The target was a nitroreductase from Propionibacteriaceae.

Target sequence: MITMELIDVLRRRRMVRDFAELPLGDDQLAALADAGVRAPSAGYAQGVSLLTLTGGRVSRFWAATAGDHASVWLTGMRRAPALIMVWTSEDSYRRRYAEPDKGRDPGADWPVPWWWVDAGAVIENILLRAVDLGLGAGLFGLPAGAEQAVRAEFGVPADQQAVAAIAIGHRAAGERPRGSATRRDRRPDAVHVDRW

Starting nanobody, numbered sequentially along the chain: QVQLVESGGGSVQAGGSLRLSCAASGSISDFAILAWFRQAPGKGREGVAVISGGTYYADAVKGRFTISQDNAKNTLYLQMNSLKPEDTAMYYCAADSFFPFEDPGLDPDDYAYWGQGTQVTVSS

Modelled complex:
Amino acid sequence: MITMELIDVLRRRRMVRDFAELPLGDDQLAALADAGVRAPSAGYAQGVSLLTLTGGRVSRFWAATAGDHASVWLTGMRRAPALIMVWTSEDSYRRRYAEPDKGRDPGADWPVPWWWVDAGAVIENILLRAVDLGLGAGLFGLPAGAEQAVRAEFGVPADQQAVAAIAIGHRAAGERPRGSATRRDRRPDAVHVDRW
Amino acid sequence: QVQLVESGGGSVQAGGSLRLSCAASGSISDFAILAWFRQAPGKGREGVAVISGGTYYADAVKGRFTISQDNAKNTLYLQMNSLKPEDTAMYYCAADSFFPFEDPGLDPDDYAYWGQGTQVTVSS
């Protein structure tokens, strides 16, 4: 077993956009999902759910979301042997915070929509765990209207909101970094010490 | 089936202006990302401008070109001012429905929908 330091995992994490046809083991996919659901959540609401897809279910996902669309990006992403879809539920947070220890009015305003924030923590755990396992991952949002098609295809309940999908597999041999991260410098002004 | 059709190309003297239009058959507001690309003879396609909530421009056109969209008219625009001979190219609109993180921006390989192009010629 190869042990990688956390800082090395953080440094290596990037969006992978083309995959080898080598399938994932069941234990690898389970490890990714487990890492995701270990993320913290507001009130420990645990309102973020994962839908893992392999085999023919991956093909069904692309049929429902992409149809006959073709691009170099889609071609590379379609090669991934696994997808993890990330779903969140505003209602689960409202129900959790109505419990006696929280006591919040279910109809109260939420100035911070924690159901989206918590989903980000889940996603990042999965992306980091993929690096730790020697895998590649690519994160993407669904097209407009595709959420309903995916919900129908896979039986996702009406109260779930799609956050994103993660394509997962071994990086293709010729795959190279590209996209806005290769053209934009890291911001030097994102961290403020003692004052804005 | 989404179709994109460019118009507004033509010939103009250096320093002049043109406005390109790209009409979409479906709802343009459903696309995650819209862009203009150009291709000069003997060269590859290069990105010019992108709109995806905000706007992004190639260095060569910053300050001279403006991308915009009008969802009510289902139209993407490129306003081109202070045109130079090196802006001579076939101009294409492009779109995609997916939201890749660390988005393609100016990379043509990541766009699924393309128009047929409109020619812009800038003479000295």

All structures and binding effects described here were predicted by computation, and none was measured in a laboratory.

## Variant 1: D103N

The swap D103N, in the binder's CDR3 loop, was predicted to strengthen binding. D103 had hydrogen-bonded to target S180 through both backbone and side chain. Asparagine retained only a backbone bond, while the neighboring binder residue E102 gained a further backbone bond to S180. Removing a charge from this acidic stretch may have let the loop settle more comfortably, though the contacts alone did not explain the gain. This variant became the current lead.

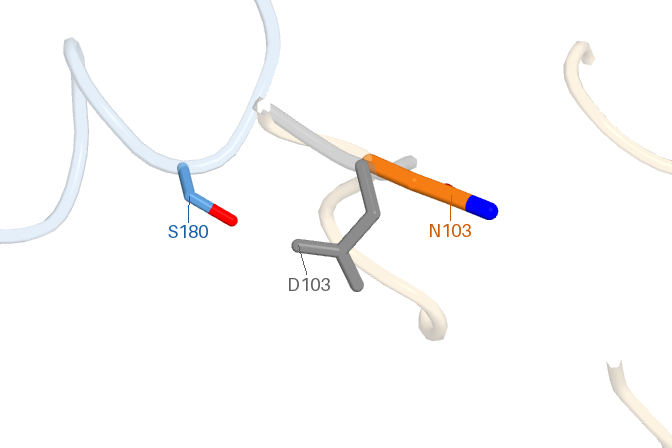
D103N beside target S180, with the old side chain in gray, the new one in orange and the target in blue. In every panel, a dashed line is a polar contact in that particular model; the text goes by what most predictions agree on, which may be fewer bonds.

## Variant 2: F99A

Predicted binding was essentially unchanged by F99A, also in CDR3. Alanine gave up the phenylalanine's packing against target G141 but preserved the hydrogen bond between their backbones. The position therefore seemed to contribute mainly through its main chain. The swap was not kept.

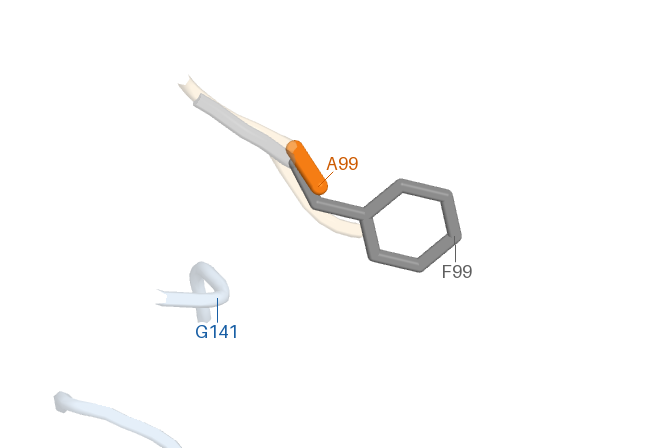
F99A with target G141.

## Variant 3: Y113P

Y113P, at the end of CDR3, was predicted to weaken binding sharply. The tyrosine had both packed against target H69 and hydrogen-bonded to it, whereas proline only packed. Losing that bond probably hurt, and proline's restricted backbone may have added strain. The current lead retained Y113.

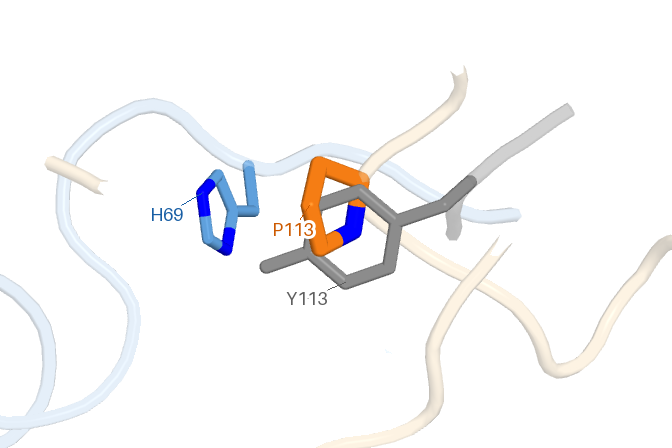
Y113P with target H69.

## Variant 4: D109E

With D109E in CDR3, predicted binding stayed about the same. Glutamate maintained the backbone hydrogen bonds to target V72 and W73 and the packing on V72, and its longer side chain reached target R178 to form a salt bridge. Binder F98 also picked up contact with target H69. R178 had already paired with binder D107 and D110 in the starting design, so another acid may have had little to add. D109 stayed.

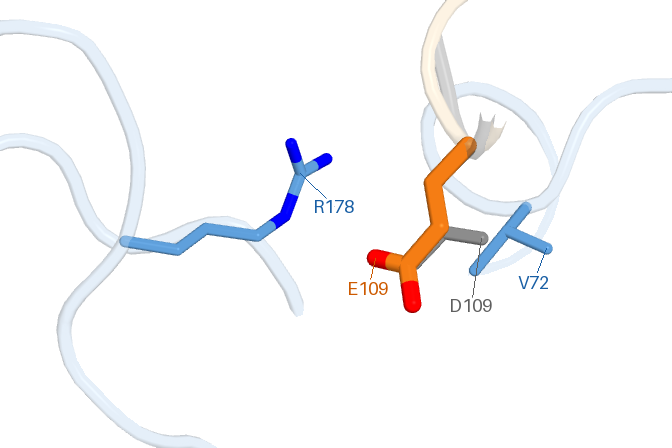
D109E with target V72 and R178.

## Variant 5: E102L

A large loss of predicted binding followed the CDR3 swap E102L. Leucine still packed on target M15, but the position's backbone hydrogen bonds to target R17 and S180 disappeared. The disturbance spread along the binder: F101 lost its bond to R17, and F99 its packing on target G141. A hydrophobic side chain probably suited this arginine-rich region poorly and shifted the loop. The swap was discarded.

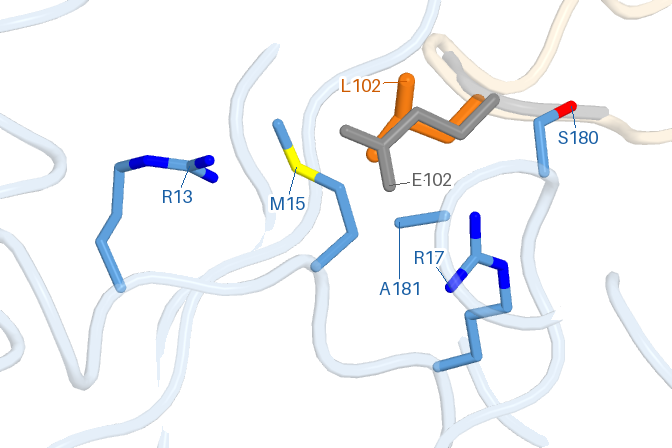
E102L with target R13, M15, R17, S180 and A181.

## Variant 6: F98V

F98V, in CDR3, was predicted to weaken binding severely. The phenylalanine had sat in a largely hydrophobic pocket lined by target W62, T65, A66, W73, L74, F140 and P143. With valine, no reliable bound arrangement emerged, so new contacts could not be assigned. Its short, branched side chain was presumably a poor substitute for a broad ring, and F98 remained.

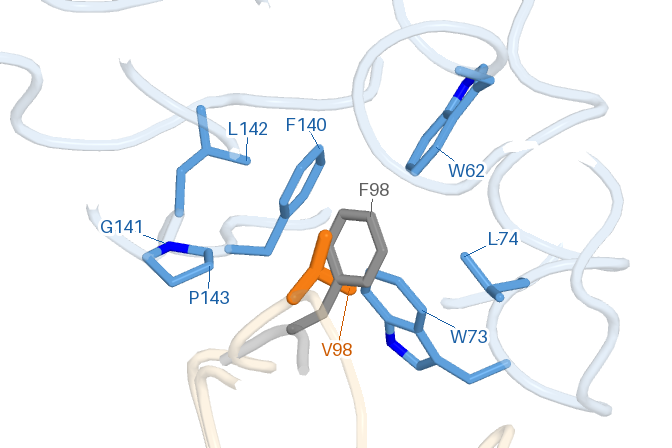
F98V with target W62, W73, L74, F140, G141, L142 and P143.

## Variant 7: P100F

The CDR3 swap P100F made no appreciable difference to predicted binding. Proline had packed on target W73, and phenylalanine extended that contact to target R17 and F140. Meanwhile, binder F99 lost its packing on target G141. The site evidently had room for a larger residue, but extra aromatic surface brought no net benefit. The current lead stood.

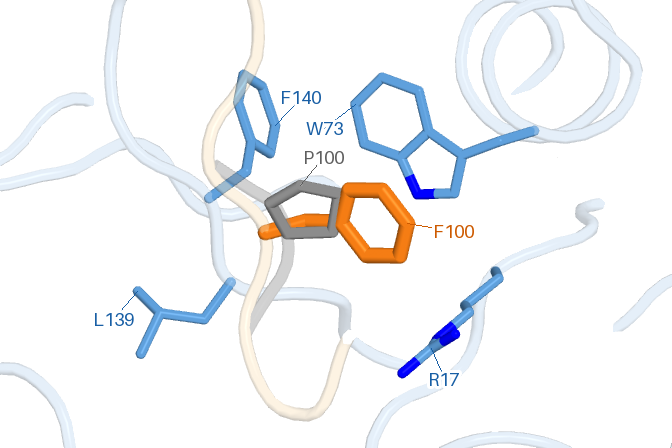
P100F with target R17, W73, L139 and F140.

## Variant 8: D109G

D109G left predicted binding roughly level. Glycine no longer packed on target V72, yet the backbone hydrogen bonds to target V72 and W73 survived, and binder E102 gained a salt bridge to target R13. Taken with D109E, this suggested that the main chain mattered more than the side chain at this position. The swap was not carried forward.

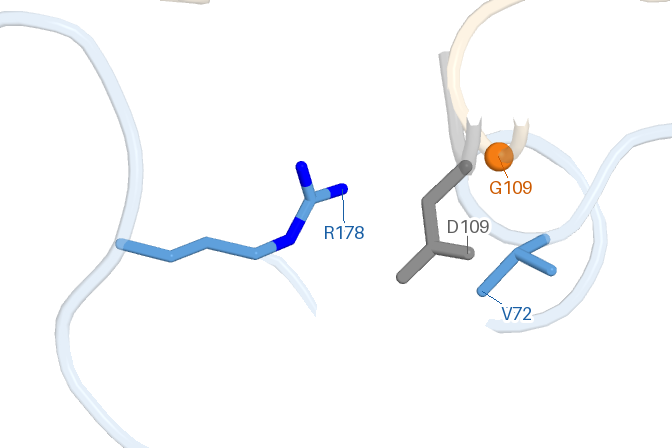
D109G with target V72 and R178.

## Variant 9: F98L

Binding was predicted to be far weaker with F98L. As with valine, the model could not place the binder with confidence. Leucine is hydrophobic and closer to phenylalanine in size, so greasiness alone appeared insufficient for the pocket around target W62, W73 and F140. A flat ring probably fitted those aromatic walls better, and F98 was again retained.

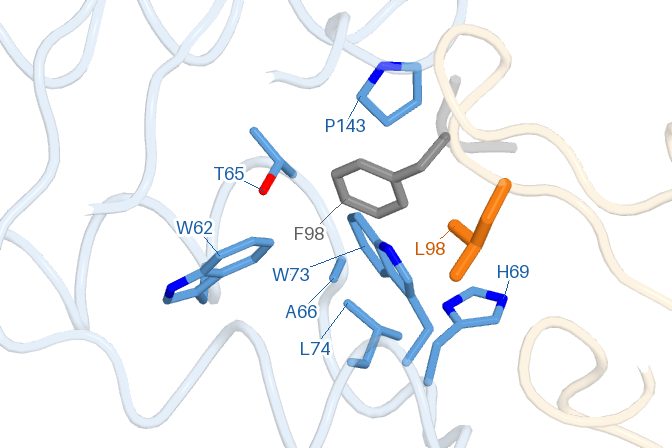
F98L with target W62, T65, A66, H69, W73, L74 and P143.

## Variant 10: F101P

F101P, in CDR3, was predicted to weaken binding greatly. Proline preserved the packing on target M15 and L139 and the backbone hydrogen bond to target R17. However, the bond to the L139 backbone was lost, as was the bond from binder E102 to R17. Proline lacks an amide hydrogen and constrains the chain, so it may have distorted this closely fitted segment. The swap was dropped.

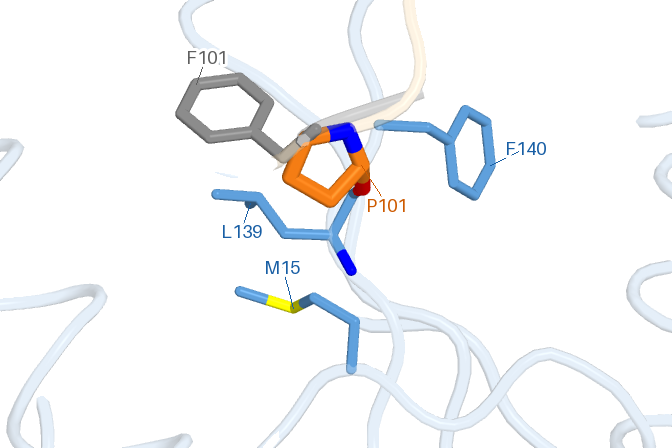
F101P with target M15, L139 and F140.

## Variant 11: Y111W

The CDR3 swap Y111W was predicted to weaken binding. Both tyrosine and tryptophan only grazed target A70 and S71, and binder E102 even gained a salt bridge to target R13. These contacts did not account for the loss, although the bulkier ring might have disturbed the loop's own packing. Y111 stayed.

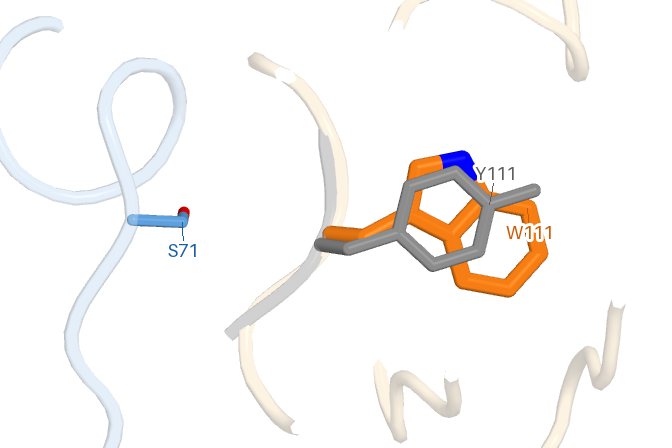
Y111W with target S71.

## Variant 12: F98H

F98H weakened predicted binding, though less drastically than the valine and leucine swaps. Histidine stayed in the pocket, packing on target W62, T65, A66, W73 and F140 and adding a hydrogen bond to T65, but it lost touch with target L74 and P143. An aromatic ring thus seemed to preserve the fit, while a smaller, more polar one filled the pocket less well. The current lead kept its phenylalanine.

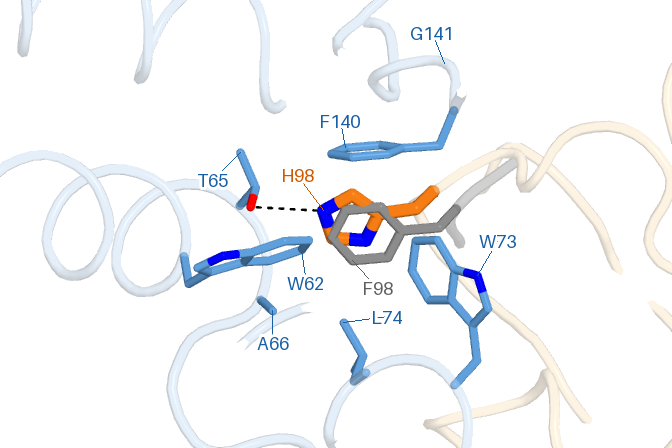
F98H with target W62, T65, A66, W73, L74, F140 and G141.

## Variant 13: F101I

F101I had little effect on predicted binding. Isoleucine reproduced the packing on target M15 and L139, along with the backbone hydrogen bonds to target R17 and L139. Unlike binder position 98, this one apparently needed no aromatic ring, only a residue that could pack while preserving the backbone's shape. With nothing gained, the swap was set aside.

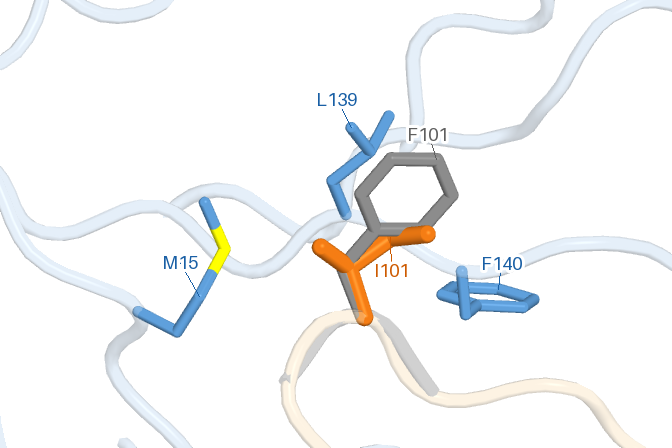
F101I with target M15, L139 and F140.

## Variant 14: S97G

Stronger binding was predicted for S97G, near the start of CDR3. Serine had packed on target P143, whereas glycine merely brushed target L142 and P143. Reduced contact did not itself explain the improvement, but glycine's flexibility may have helped the adjacent binder F98 seat in its pocket. The current lead now carried D103N+S97G.

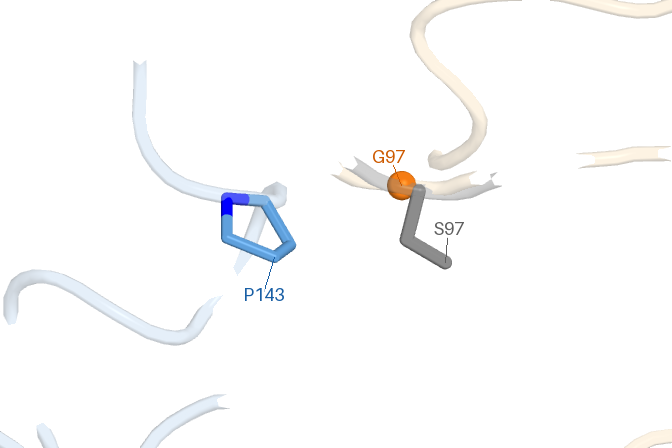
S97G with target P143.

## Variant 15: P100K

P100K was predicted to strengthen binding. Like proline, lysine packed on target W73, and the contact changes lay elsewhere. Binder G97 gained a backbone hydrogen bond to target H69, binder F98 traded packing on target L74 for H69, and binder F101 added packing on target F140. F101 also lost its backbone bond to target L139, and binder N103 lost a bond to target R17.

The loop appeared to have resettled. Release from proline's rigidity was unlikely to be the whole reason, since P100F had brought no gain in an earlier lead. Lysine's slender, flexible chain may have suited the site better, or benefited from the glycine now at binder position 97. The swap was kept.

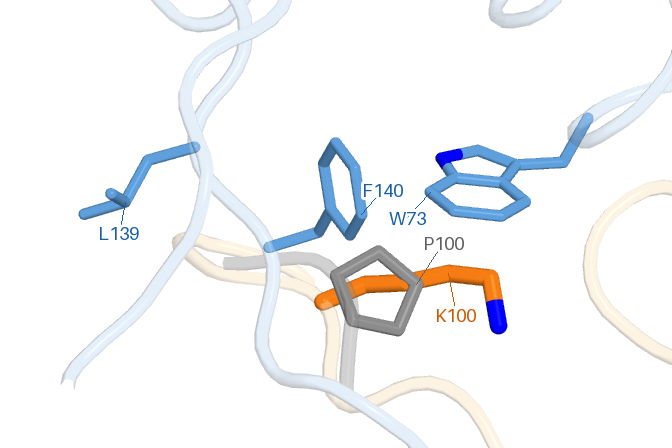
P100K with target W73, L139 and F140.

## The final design

The best design overall carried D103N+S97G+P100K. It was predicted to bind far more strongly than the starting nanobody, with a confidently modelled interface.

Final sequence: QVQLVESGGGSVQAGGSLRLSCAASGSISDFAILAWFRQAPGKGREGVAVISGGTYYADAVKGRFTISQDNAKNTLYLQMNSLKPEDTAMYYCAADGFFKFENPGLDPDDYAYWGQGTQVTVSS

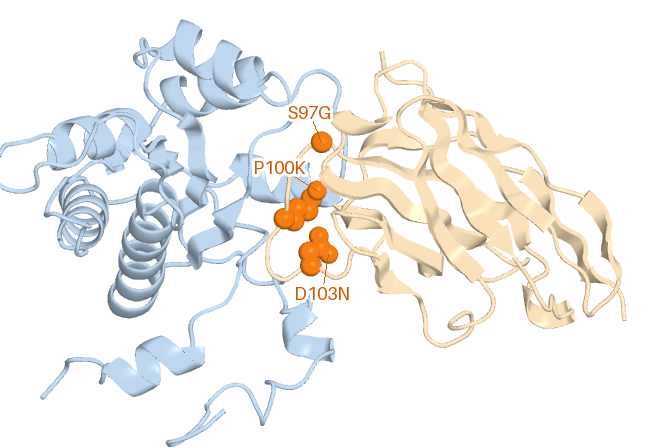
The whole final complex, with the target in pale blue, the binder in pale orange and the side chains that differ from the start as orange spheres.

## What the predictions favor

The predictions favored an interface carried almost entirely by CDR3. Binder F98 supplied a large, nonpolar aromatic ring for the pocket around target W62, W73 and F140. Binder E102 lay among target R13, M15, R17 and S180, and binder Y113 offered packing and hydrogen bonding at target D68 and H69. Binder position 101 accepted phenylalanine or isoleucine against target M15 and L139, while positions 99 and 109 seemed to work mainly through their backbones. Binder D107 and D110 paired with target R178, although neither was varied.

Around these anchors, the predictions preferred glycine at binder position 97, lysine at 100 and neutral asparagine at 103. They argued against aliphatic or smaller polar replacements for F98, leucine at 102, tryptophan at 111, and proline at 101 or 113.